Scientist: The target is the bacterial large ribosomal subunit protein bL17: MRHKLAGRKFNRTSAHRQAMFKNMAVSLIEHELIKTTLPKAKDLRRVIEPMITHAKNNDTVAARRLAFARLRDRAAVQKLFAELAPRYQERAGGYVRILKCDFRAGDQAPMAYVELVDRPVAE

The starting nanobody, numbered sequentially along its chain, is: QLQLVESGGGLVQAGGSMRLSCAASGSGDFFLSGWHRQAPGKQRELVAAIARRLINYDDSVKGRFTISRDNTKNTVYLQMNSLKVEDTAVYYCARMERGEDGETYWGQGTQVTVSS

Colleague: Every structure and every verdict on binding here comes from a computed prediction, not a measurement.

Scientist: What happens with N to W at position 56, in the binder's CDR2?

Colleague: That mutant ranks worse, so the starting design remains the baseline. Neither can be placed reliably on the target, which leaves no contacts to explain why the large aromatic ring fares worse than the small amide.

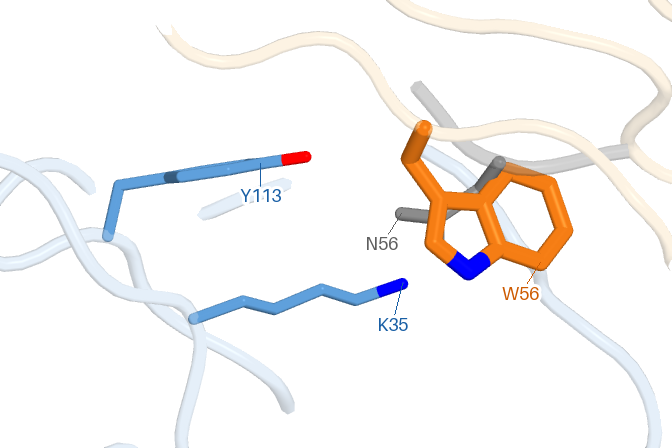
N to W at position 56 is shown near target K35 and Y113, with the old side chain gray, the new one orange and target residues blue. Only one of the repeated predictions is pictured each time, with dashes for its possible hydrogen bonds; the text counts only contacts that most of the models share.

Scientist: How about changing CDR3, with A to D at position 94, G to A at 99 and E to T at 100?

Colleague: The ranking is worse again, and none is kept. Together they relocate a negative charge and remove a flexible glycine, but the docking remains uncertain and no single replacement can be blamed.

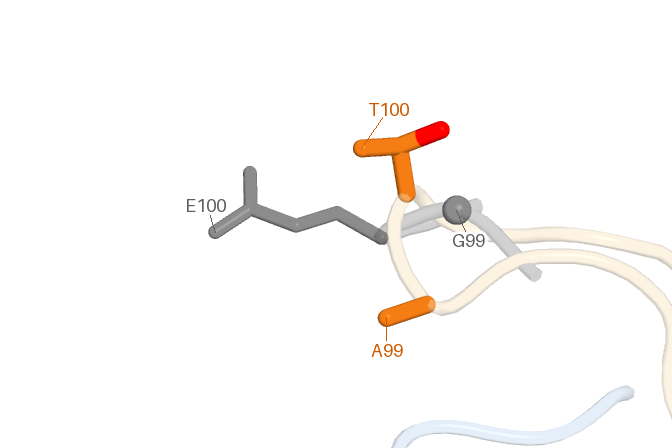
G to A at 99 and E to T at 100 are shown with the old binder laid onto the new pose.

Scientist: And F to V at position 31 in CDR1, with R to Y at 53 and N to D at 56 in CDR2?

Colleague: This also ranks worse than the starting design, which stays. Position 31 shrinks and CDR2 becomes more negative, but there is no trustworthy interface in which to interpret either change.

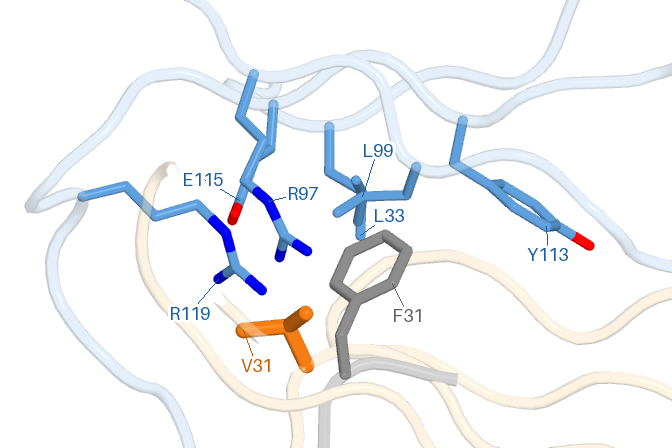
F to V at 31 is shown with target L33, R97, L99, Y113, E115 and R119.

Scientist: What about F to H at position 31 with G to Q at 99?

Colleague: The pair ranks better and becomes the baseline. The binder now settles into a credible pose, with its H31 resting against target L99 and hydrogen bonding to the backbone of target K100. Binder Q99 only grazes target R97 and L99. Histidine has the more substantial contacts, but the replacements arrive together, so the credit cannot be divided.

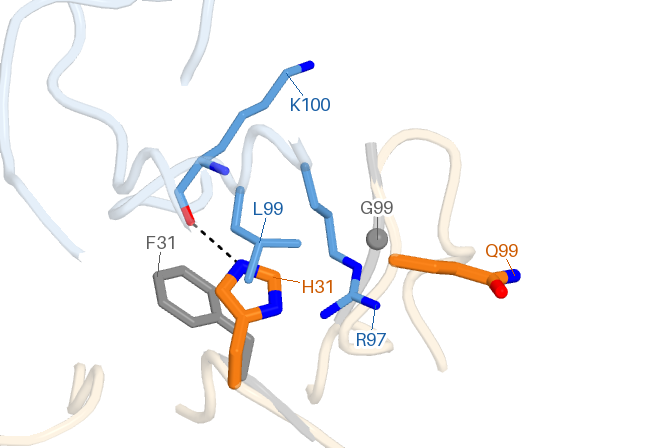
F to H at 31 and G to Q at 99 are shown with target R97, L99 and K100, the old binder laid onto the new pose.

Scientist: From there, what comes of L to F at position 32, R to L at 52 and E to D at 100?

Colleague: A far worse ranking, and the pose becomes unreliable. In the baseline, binder L32 lies against the target loop of C101, D102 and F103, while binder R52 and E100 form salt bridges with target E115 and R45, respectively. Leucine cannot make a salt bridge, aspartate has less reach than glutamate, and phenylalanine may crowd the loop. Any of these could contribute.

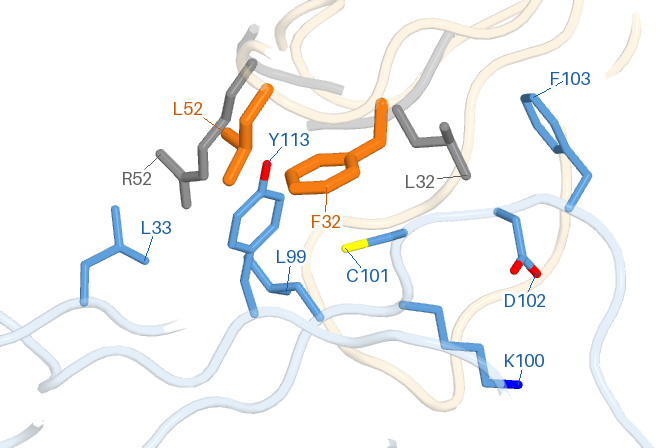
R to L at 52 and L to F at 32 are overlaid on the baseline pose with target L33, L99, K100, C101, D102, F103 and Y113.

Scientist: Suppose the replacements are L to Y at position 32 and R to Y at 98.

Colleague: That ranks far worse, with no dependable placement. Binder R98, in CDR3, touches target L99 and pairs with E115, although it also sits near the target's positive R97 and R119. Tyrosine would relieve that repulsion but forfeit the salt bridge. The cost could lie there or in the bulkier ring at 32.

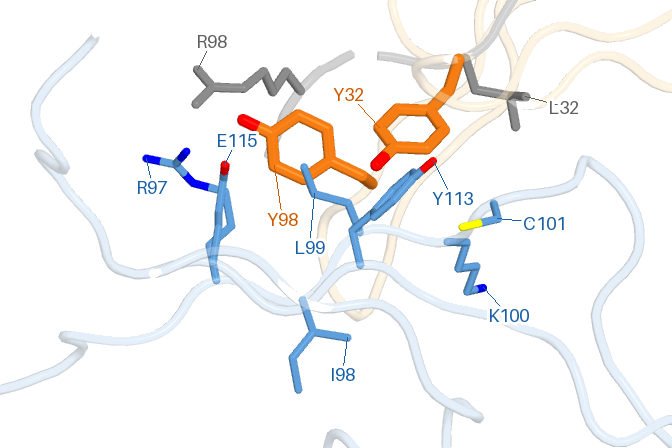
L to Y at 32 and R to Y at 98 are overlaid on the baseline pose with target R97, I98, L99, K100, C101, Y113 and E115.

Scientist: How do L to K at position 32, A to F at 51 and E to M at 100 fare?

Colleague: Far worse than the baseline, and the docking is again uncertain. Lysine brings charge to a site where leucine provides nonpolar contact, and methionine gives up the salt bridge to target R45. Binder A51 hydrogen bonds through its backbone to target Y113, a close approach that a large ring might obstruct. These effects are not separated here.

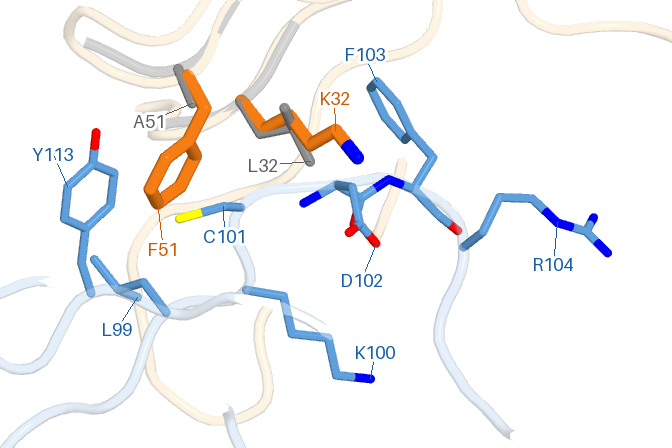
L to K at 32 and A to F at 51 are overlaid on the baseline pose with target L99 through R104 and Y113.

Scientist: What does G to H at position 34 do alone?

Colleague: It makes the design rank far worse and unsettles the pose. This CDR1 glycine just brushes target F103. Since glycine has no side chain, it plausibly leaves room for that ring, which histidine would take away.

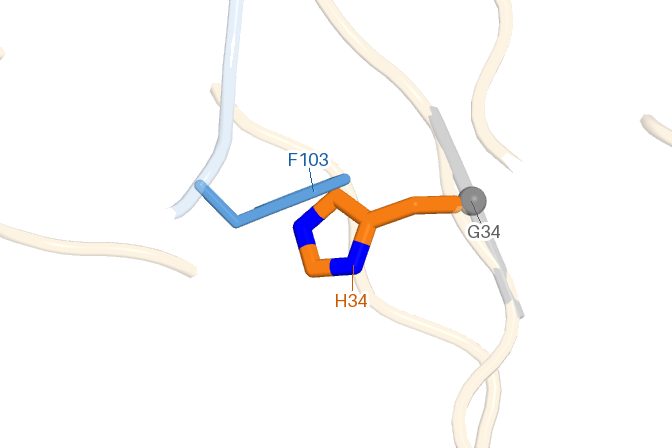
G to H at 34 is overlaid on the baseline pose beside target F103.

Scientist: And A to G at position 51?

Colleague: The mutant ranks far worse and has no convincing pose. Glycine could still make alanine's backbone hydrogen bond to target Y113, so that contact does not explain the drop. Perhaps the methyl group helps hold CDR2 in shape, and glycine leaves it too flexible.

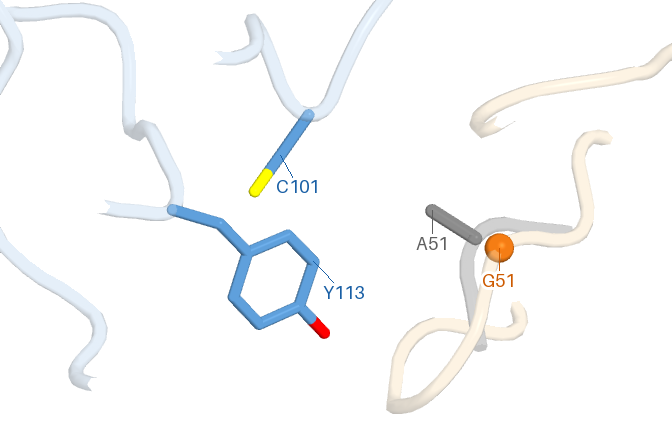
A to G at 51 is overlaid on the baseline pose with target C101 and Y113.

Scientist: What about G to D at position 34?

Colleague: Far worse too, with the placement in doubt. Aspartate would put a charge beside the nonpolar ring of target F103. Since histidine also fares badly, lack of space is the simpler inference, though the backbone may also need glycine's freedom.

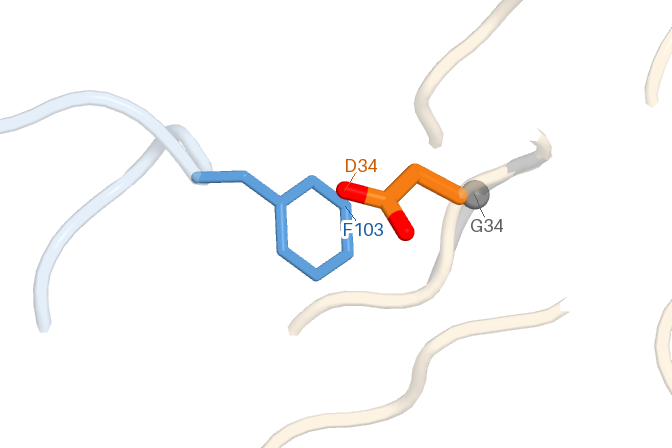
G to D at 34 is overlaid on the baseline pose beside target F103.

Scientist: How does the baseline respond to A to V at position 51 plus A to I at 94?

Colleague: It ranks far worse with them and no longer docks reliably. Binder A51 meets target Y113, and binder A94 sits against target F103. Both replacements stay hydrophobic but add branched bulk, which suggests that at least one site is too tight for it.

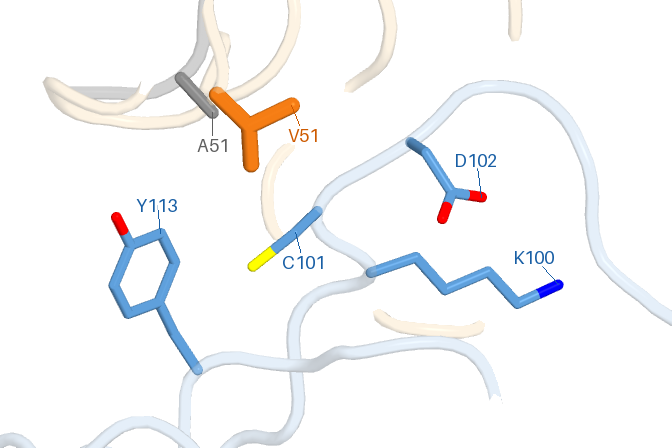
A to V at 51 is overlaid on the baseline pose with target K100, C101, D102 and Y113.

Scientist: What about H to F at position 31, restoring the starting residue?

Colleague: That ranks better and is carried forward. The hydrogen bond to target K100 goes, but phenylalanine keeps contact with target L99 and reaches L33, Y113 and E115, a largely hydrophobic patch that seems to suit a nonpolar side chain. Binder L32 trades target D102 for Y113, binder L54 gains target L33 and I34, and binder R98 leaves target L99. This design differs from the start only by Q99, so that glutamine evidently helps, although its light contacts do not show why.

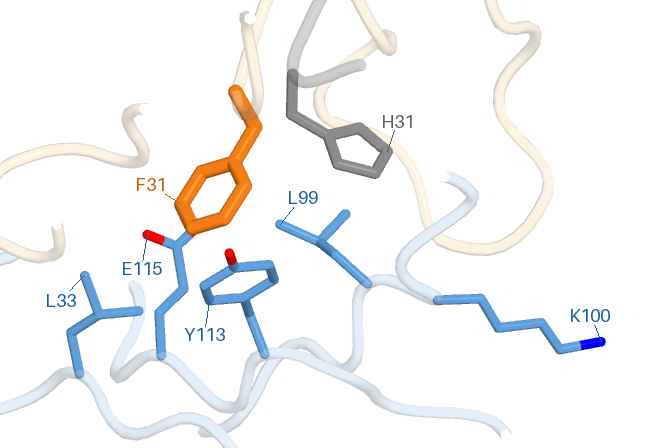
H to F at 31 is shown with target L33, L99, K100, Y113 and E115.

Scientist: What is the effect of E to M at position 100 by itself?

Colleague: The ranking is far worse. Binder E100 forms a salt bridge with target R45, lies against target I98 and hydrogen bonds to its backbone. Methionine is similar in length but only skims those residues. With this replacement isolated, the carboxylate looks like an important anchor for CDR3, and E100 stays.

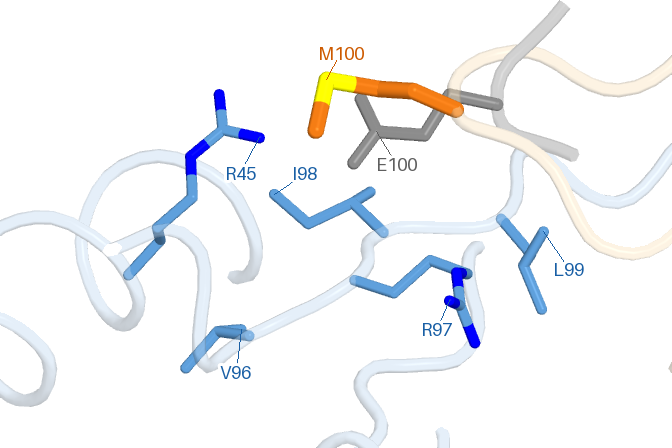
E to M at 100 is shown with target R45, V96, R97, I98 and L99.

Scientist: And M to Q at position 96, in the same loop?

Colleague: Glutamine ranks better, giving a new baseline. Methionine simply leans on target L99 and K100, whereas glutamine hydrogen bonds to the backbone of target K100 and D102 and rests against D102. Its amide probably satisfies exposed backbone groups, apparently outweighing some lost contact of binder R98 with target R97 and of binder E100 with target I98.

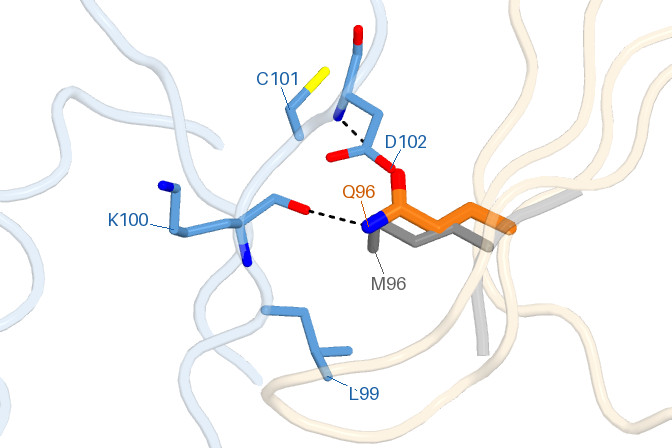
M to Q at 96 is shown with target L99, K100, C101 and D102.

Scientist: What follows from F to L at position 31, A to D at 49 and R to T at 53?

Colleague: The mutant ranks better, and all three join the baseline. Binder F31 at this stage touches target L99 and Y113, while leucine also reaches L33 and E115. Binder D49, in CDR2, sits against target F103 as alanine does. Binder R53 hydrogen bonds to the backbone of target H31 and L33, yet threonine makes no lasting contact. Elsewhere, binder Q96, R98 and E100 gain contact with target L99, R97 and I98, respectively, while binder N56 loses a hydrogen bond to target K35. A snugger fit may offset the lost bonds, but no one replacement can take the credit.

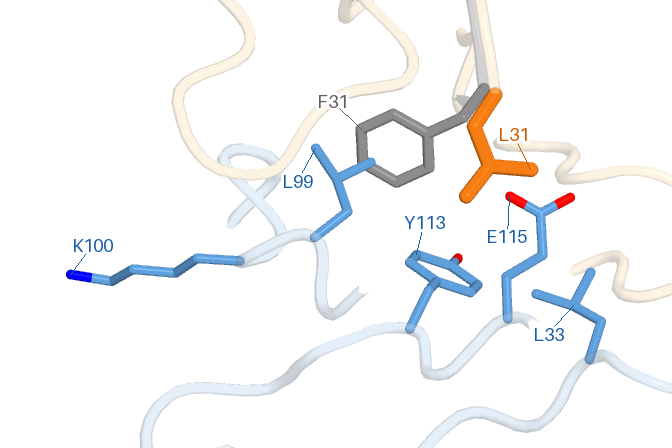
F to L at 31 is shown with target L33, L99, K100, Y113 and E115.

Scientist: How does R to P at position 52 compare?

Colleague: It ranks far worse, and the pose can no longer be trusted. Binder R52 bridges to target E115, hydrogen bonds to the backbone of target H31, and lies along target L33 and R119, despite sharing the latter's charge. Proline has neither the reach nor the charge, and it may also distort CDR2.

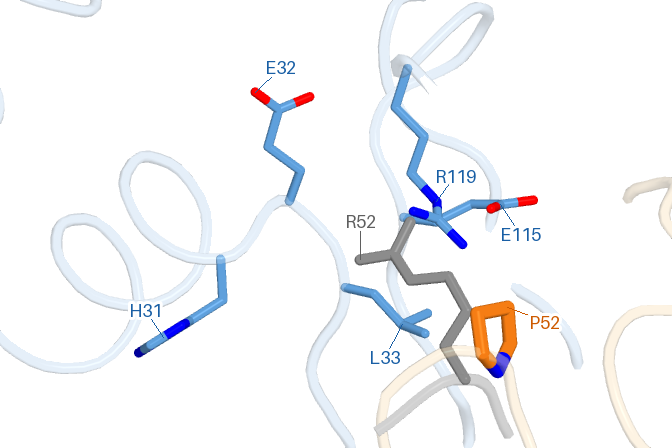
R to P at 52 is shown with target H31, E32, L33, E115 and R119.

Scientist: Which design is best overall?

Colleague: The one carrying F to L at 31, A to D at 49, R to T at 53, M to Q at 96 and G to Q at 99. It ranks far better than the start, and its interface is predicted with confidence. Its sequence is: QLQLVESGGGLVQAGGSMRLSCAASGSGDFLLSGWHRQAPGKQRELVADIARTLINYDDSVKGRFTISRDNTKNTVYLQMNSLKVEDTAVYYCARQERQEDGETYWGQGTQVTVSS

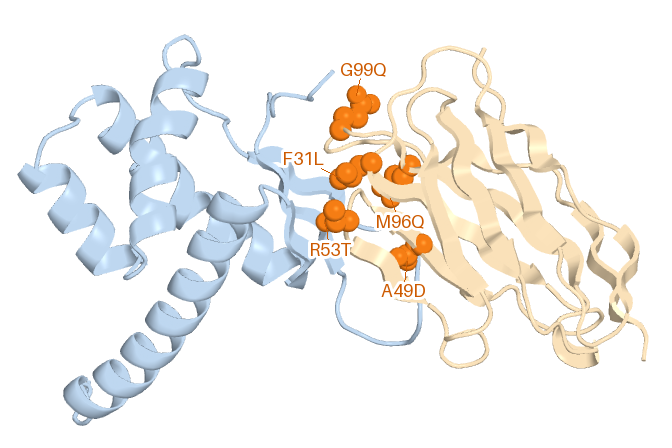
The whole complex is shown with the target pale blue, the binder pale orange and side chains that differ from the start as orange spheres.

Scientist: So what does this target want from a binder?

Colleague: The predictions favor hydrophobic cover for the target strands bearing L33, I34, L99 and Y113, supplied by binder leucines at 31, 32 and 54. Target F103 is surrounded by binder L32, D49, A94 and the framework residues H36 and L46. Small residues seem to allow this close fit, particularly glycine at 34 and alanine at 51.

Around that core, they favor binder arginines at 52 and 98 facing target E115, glutamate at 100 facing target R45, and glutamine at 96 bonding to the target backbone. Binder T104 adds a hydrogen bond to target D102, and glutamine is preferred to glycine at binder position 99.

They argue against histidine or aspartate at 34, glycine at 51, proline at 52 and losing the carboxylate at 100. Aromatic or charged residues at 32, extra bulk at 51 or 94, and tyrosine at 98 also look unfavorable, though that evidence comes only from combined replacements.